Interviewer: The target is a restriction endonuclease type IV Mrr domain-containing protein from Campylobacterales, possibly just one domain of it.

Target sequence: MLFESDVISSVCDFLKNYDFEIVQQLNENQKGDDIIAINKNFKIYIEAKGETSSKKTSNRFGKEFNTSQKKVHVSQALYRAIKMKEENNSLSGIALPETNAHKSLIEPIKKTLNEIGIEVFWVDSYGTVRVENFSKIF

Starting nanobody, numbered sequentially like the target: QVQLQESGGGLVQAGGSLRLSCAASGNIFSSGAMGWYRQAPGKEREFVAAITTSGSTFYADSVKGRFTISRDNAKNTVYLQMNSLKPEDTAVYYCASGGGTYWGQGTQVTVSS

Co-folded model of the target and the binder:
Amino acid sequence: MLFESDVISSVCDFLKNYDFEIVQQLNENQKGDDIIAINKNFKIYIEAKGETSSKKTSNRFGKEFNTSQKKVHVSQALYRAIKMKEENNSLSGIALPETNAHKSLIEPIKKTLNEIGIEVFWVDSYGTVRVENFSKIF
Amino acid sequence: QVQLQESGGGLVQAGGSLRLSCAASGNIFSSGAMGWYRQAPGKEREFVAAITTSGSTFYADSVKGRFTISRDNAKNTVYLQMNSLKPEDTAVYYCASGGGTYWGQGTQVTVSS
Repeated sequence: MLFESDVISSVCDFLKNYDFEIVQQLNENQKGDDIIAINKNFKIYIEAKGETSSKKTSNRFGKEFNTSQKKVHVSQALYRAIKMKEENNSLSGIALPETNAHKSLIEPIKKTLNEIGIEVFWVDSYGTVRVENFSKIF
Repeated sequence: QVQLQESGGGLVQAGGSLRLSCAASGNIFSSGAMGWYRQAPGKEREFVAAITTSGSTFYADSVKGRFTISRDNAKNTVYLQMNSLKPEDTAVYYCASGGGTYWGQGTQVTVSS
């Protein structure tokens, strides 16, 4: 199971392979967008979610989110990603654990995400990143 | 082992200026973007500024036009020039590499009204 920080770390490592330098990489104790990265050609904003609570002070620390919670988290990430795309001349995306639950939430809207240019980064349990690659830069 | 070391903090009057320095090990300095973060008492740490290895800069909205980040590759050093300081800028300022992979120990900046 992946904490949000695991998803963030994996995506940052992936981005470095495409010559991005990480400008911002947040944890649960910081405000702002989870990942901001830039390379010669692009700036990208990415909102990440984990599959378990990463707040050490939460009574849910380490407990997997239920289906309703995952839907809320994906909705929040999508809103922030769309807002960042609207406000910036940049790439924007979301990063999620590659689980059946998260894929089931994205699959029905995948065509629309492609059309509006919201990238999806999938992180498996080994930290391997797969990208829908709507932008064709990965 | 200390890989990032901040200096240049202190007490300054509102409207004044300070220049922070961050000395980095060469392998850290050349491996990715360098940046500054700050944490005020009782608040979460927040991004201030970053500079890439190629010299591109990025700033938080709250400091744009007042703060300037720069780098000296010969000295493996990143600077934060802070002008027009406000009491709200009072915080511990941390140097960081790779967007938060390595952190310095911080330097206190106090802006009196």

Designer: Every structure and every effect on binding described here comes from computation rather than measurement.

Interviewer: The first step pairs A33L in CDR1 with F58S in CDR2. What do the original residues touch?

Designer: The backbone of the nanobody's Ala33 hydrogen-bonds to the target's Glu21, and Phe58 rests against the target's Val23, Ile36 and Lys43. Together the mutations are predicted to impair binding, so the starting design remains the current lead. No reliable bound arrangement emerges. Leucine may crowd position 33, or serine may leave a hydrophobic patch uncovered, but the pair can't be separated.

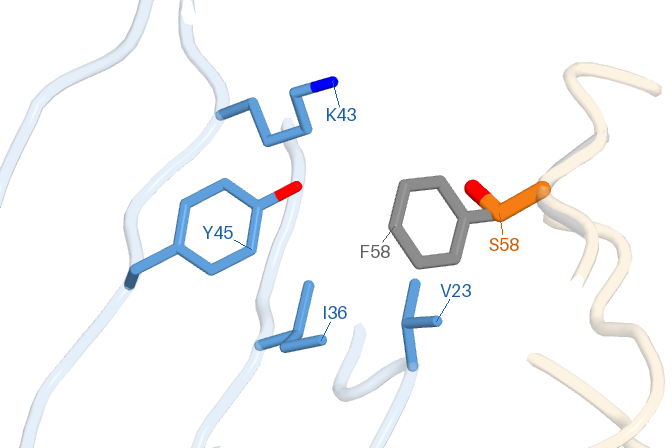
F58S is shown with the variant laid onto the earlier design's pose, the old side chain gray, the new one orange, and the target's Val23, Ile36, Lys43 and Tyr45 blue. Each close-up shows one of several predicted models, with close polar atoms joined by dashes; the text goes by what most predictions agree on, which may be fewer bonds.

Interviewer: What about G32N in CDR1 with G98N in CDR3?

Designer: Gly32 only grazes the target's Glu21, and Gly98 its Ile22 and Gln25. This step is predicted to improve binding, and both asparagines enter the current lead. Each hydrogen-bonds to the target's Lys16. Asn98 also packs against Lys16 and Ile22, and its backbone bonds to Gln25. The nanobody's Thr101 gains a bond to Gln25, while its Tyr37 and Phe47 lose their contacts with the target's Val23. The amides probably help by accepting hydrogen bonds from the lysine, though neither can be credited alone.

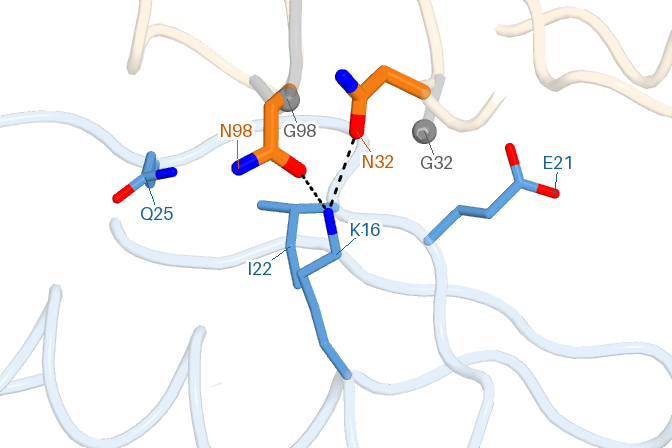
G32N and G98N are shown with the target's Lys16, Glu21, Ile22 and Gln25.

Interviewer: How does F58H fare alongside G99E in CDR3?

Designer: In the current lead, Phe58 lies against the target's Val23, Ile38 and Lys43, and Gly99 makes backbone-to-backbone hydrogen bonds with its Ile22 and Gln25. The combination is predicted to impair binding severely and is dropped. It yields no trustworthy pose. Such close backbone pairing may leave no room for glutamate, and histidine is rather polar for a hydrophobic patch. Either could be responsible.

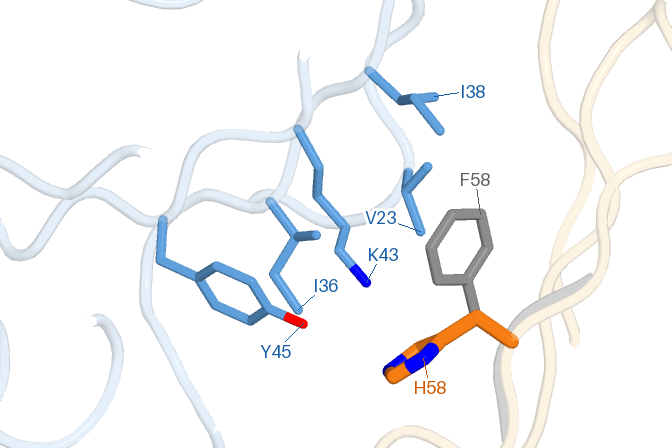
F58H is shown with the variant laid onto the earlier design's pose, near the target's Val23, Ile36, Ile38, Lys43 and Tyr45.

Interviewer: And A50F by itself, in CDR2?

Designer: Ala50 makes only glancing contact with the target's Val23. Phenylalanine there is predicted to impair binding greatly, so alanine stays. The nanobody no longer settles convincingly on the target. I infer that the space beside Val23 fits a methyl group, and that a ring pushes the surfaces apart.

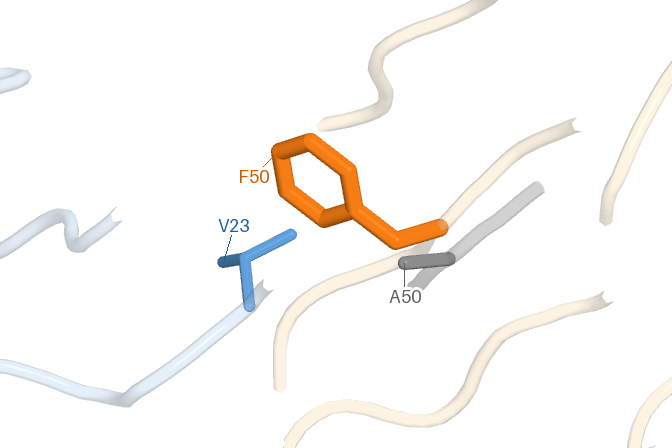
A50F is shown beside the target's Val23.

Interviewer: Also in CDR2, what does S56I do?

Designer: Ser56 has no consistent contact with the target. The mutation is predicted to improve binding and joins the current lead. Ile56 packs against the target's Ile38. The likely benefit is that a branched hydrocarbon side chain shields nonpolar surface from water, which the short, polar serine could not do.

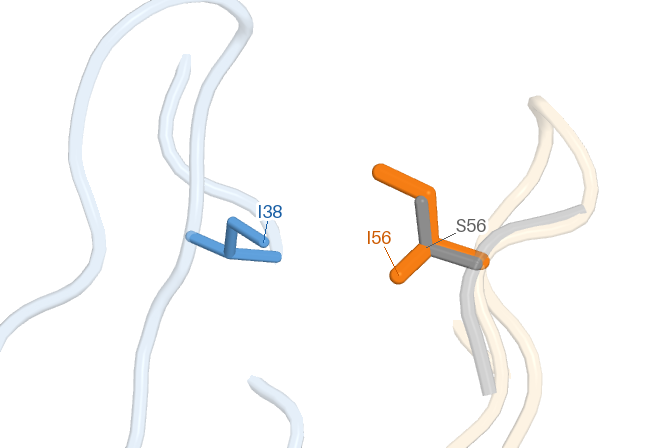
S56I is shown beside the target's Ile38.

Interviewer: What happens with S31R in CDR1 and G100E in CDR3?

Designer: Ser31 brushes the target's Lys16, and Gly100 its Gln25. The pair is predicted to impair binding sharply, and neither is kept. Arg31 finds no stable partner, while Glu100 forms a salt bridge with Lys16. The nanobody's Arg45 and Ala50 gain packing on the target's Gln30 and Val23, and Asn98 bonds to the backbone of Ile22. But Asn98 loses its bonds to Lys16 and Gln25, and Ile56 leaves Ile38. The salt bridge seems to come at the expense of more useful contacts, although the arginine may share the blame.

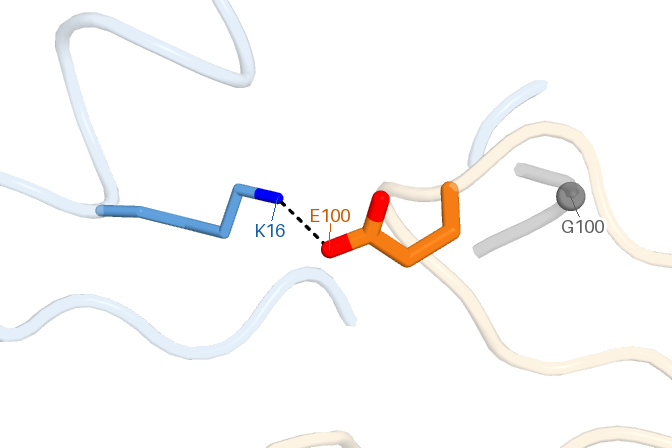
G100E is shown with the target's Lys16, the old binder laid onto the new pose.

Interviewer: Suppose A33N is combined with N98W.

Designer: Ala33 has its backbone bond to the target's Glu21. Asn98 bonds to the target's Lys16 and Gln25 and packs against Ile22. Replacing both is predicted to impair binding badly, leaving the current lead unchanged. There is no dependable complex to inspect. Tryptophan is far bulkier and lacks the amide oxygen that can accept a bond from lysine, but asparagine might also crowd position 33.

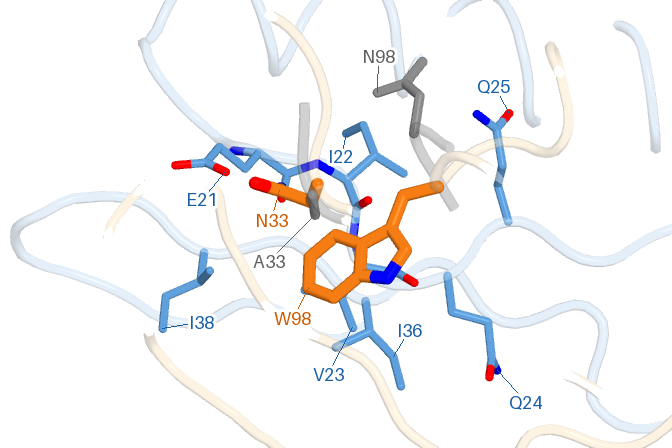
A33N and N98W are shown with the variant laid onto the earlier design's pose, near the target's Glu21 through Gln25, Ile36 and Ile38.

Interviewer: What if A33L comes with T52R in CDR2?

Designer: Ala33 is bonded to the target's Glu21 as before, and Thr52 lightly touches Glu21 and Ile38. This step is predicted to impair binding heavily and is discarded. Again the pose is unresolved. Both mutations add bulk near Glu21, so crowding is plausible, without either being singled out.

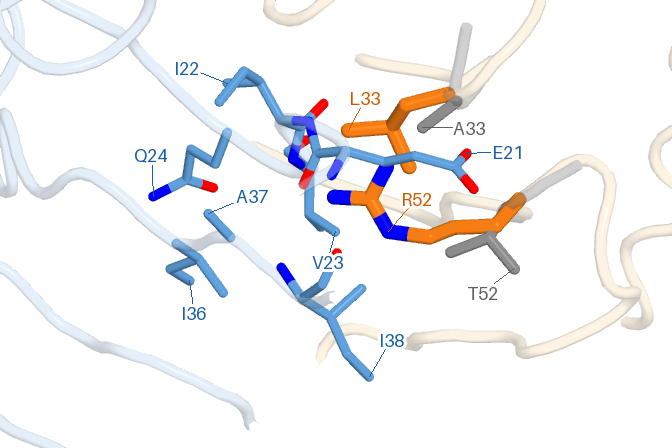
A33L and T52R are shown with the variant laid onto the earlier design's pose, near the target's Glu21 through Gln24 and Ile36 through Ile38.

Interviewer: And T52H together with N98W?

Designer: Thr52 skims the target's Glu21 and Ile38, while Asn98 engages its Lys16, Ile22 and Gln25. These mutations, too, are predicted to impair binding greatly, so both old residues stay. No credible pose results. Rings may fit poorly at either site, but tryptophan appears only in pairs, so its own effect is uncertain.

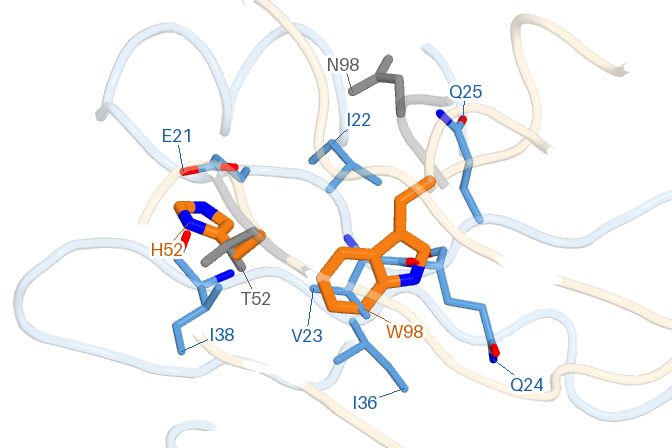
T52H and N98W are shown with the variant laid onto the earlier design's pose, near the target's Glu21 through Gln25, Ile36 and Ile38.

Interviewer: What does A33S do alone?

Designer: Ala33 reaches the target's Glu21 through its backbone. Serine is predicted to leave binding essentially unchanged, and the current lead keeps alanine. Ser33 hydrogen-bonds to Glu21 through its side chain instead. It is apparently small enough to fit, and trading one bond for another brings no clear advantage.

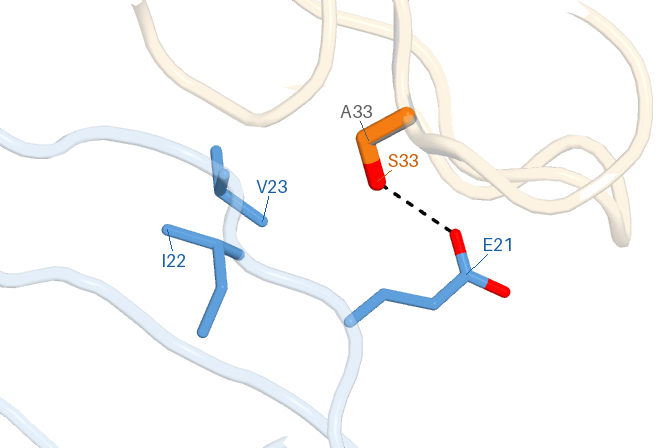
A33S is shown with the target's Glu21, Ile22 and Val23.

Interviewer: How about T52K alone?

Designer: Thr52 sits in light contact with the target's Glu21 and Ile38. Lysine is predicted to impair binding drastically and is not adopted. The model gives no reliable placement, despite the opposite charge available on Glu21. Arginine and histidine at this position also belong to variants that fare poorly, which suggests that compact size matters more here than charge.

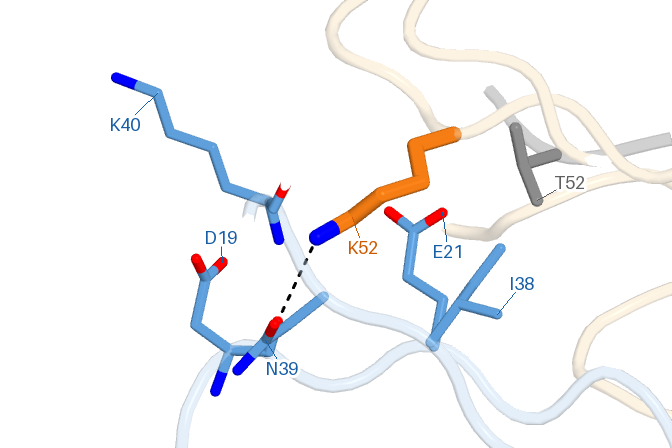
T52K is shown with the target's Asp19, Glu21, Ile38, Asn39 and Lys40.

Interviewer: N98Q lengthens a side chain by one methylene. What follows?

Designer: Asn98 bonds to the target's Lys16, lies against Ile22, and bonds through its backbone to Gln25. The longer amide is predicted to impair binding, so asparagine remains. Gln98 keeps both bonds but loses the packing on Ile22. The nanobody's Asn32 also loses Lys16, and its Phe58 loses Ile38. Asparagine's shorter reach probably lets positions 32 and 98 share the lysine.

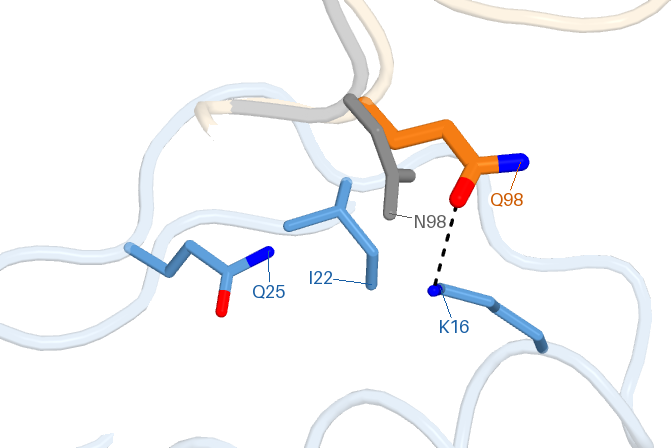
N98Q is shown with the target's Lys16, Ile22 and Gln25.

Interviewer: What is the effect of F58L?

Designer: Phe58 covers the target's Val23, Ile38 and Lys43. Leucine is predicted to improve binding, and this variant becomes the current lead. Leu58 packs against the target's Ile36. Meanwhile the nanobody's Phe47 and Ala50 close onto Val23, and its Thr52 onto Ile38. A smaller side chain that is still hydrophobic may let its neighbors sit closer. Serine and histidine are smaller too, but polar, and each came with another mutation.

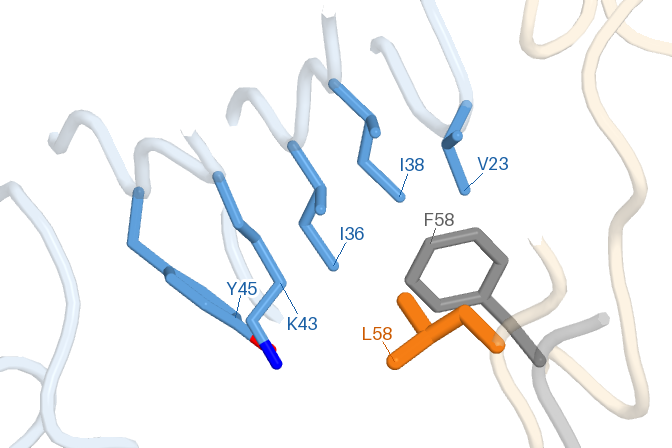
F58L is shown with the target's Val23, Ile36, Ile38, Lys43 and Tyr45.

Interviewer: What about A33T?

Designer: Ala33 still makes its backbone bond to the target's Glu21. Threonine is predicted to impair binding and is set aside. Thr33 keeps that bond, adds one from its side chain, and packs against the target's Val23, but the nanobody's Ala50 loses Val23. Since serine is tolerated, the extra methyl group may be what displaces that neighbor. Added contacts at one residue can cost fit elsewhere.

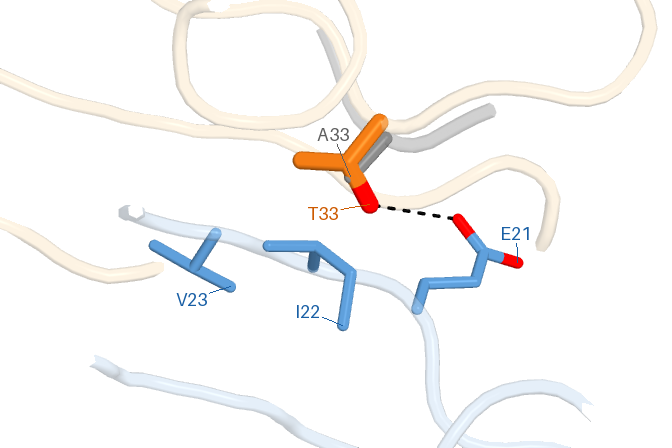
A33T is shown with the target's Glu21, Ile22 and Val23.

Interviewer: And T101K in CDR3?

Designer: Thr101 hydrogen-bonds to the target's Gln25. With lysine, binding is predicted to stay about the same, so threonine is retained. Lys101 only grazes Gln25, which suggests that the lost bond contributes little.

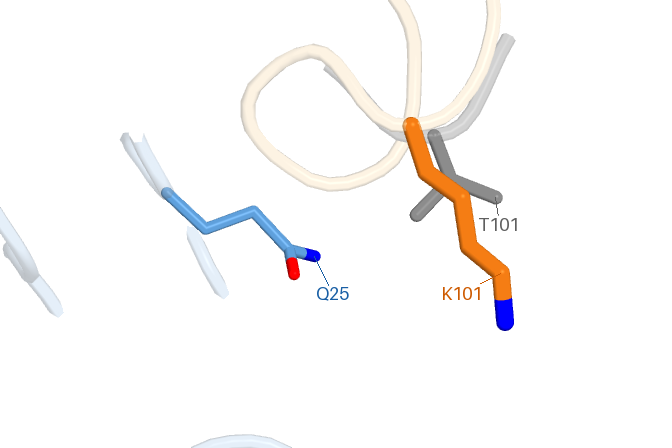
T101K is shown beside the target's Gln25.

Interviewer: Which design comes out best overall?

Designer: The one carrying G32N, S56I, F58L and G98N. Together they are predicted to improve binding greatly over the start, with a confidently modelled interface.

Final sequence: QVQLQESGGGLVQAGGSLRLSCAASGNIFSSNAMGWYRQAPGKEREFVAAITTSGITLYADSVKGRFTISRDNAKNTVYLQMNSLKPEDTAVYYCASNGGTYWGQGTQVTVSS

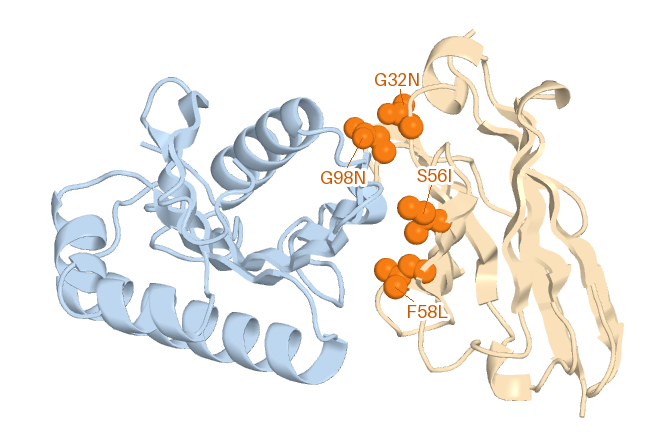
The whole final complex is shown with the target pale blue, the binder pale orange, and side chains that differ from the start as orange spheres.

Interviewer: So what does this target want from a binder?

Designer: The predictions favor a close fit along the target's strand from Glu21 to Gln25. The nanobody's Ala33 and Thr53 bond to Glu21, Gly99 pairs with the backbone of Ile22 and Gln25, and framework Tyr37 bonds to the backbone of Val23. The target's Lys16, on a helix, is best served by short, neutral amides at binder positions 32 and 98. Its hydrophobic patch of Val23, Ile36 and Ile38 favors aliphatic side chains at 56 and 58, supported by Phe47, Ala50 and Thr52.

The predictions also favor alanine or serine at 33 and compact residues at 50 and 52, while position 101 tolerates lysine. They argue against bulk in those tight spaces, a longer side chain at 98, and charges added just because an opposite charge is nearby. Polar residues at 58 and replacing Gly99 also look risky, though that evidence comes only from paired mutations.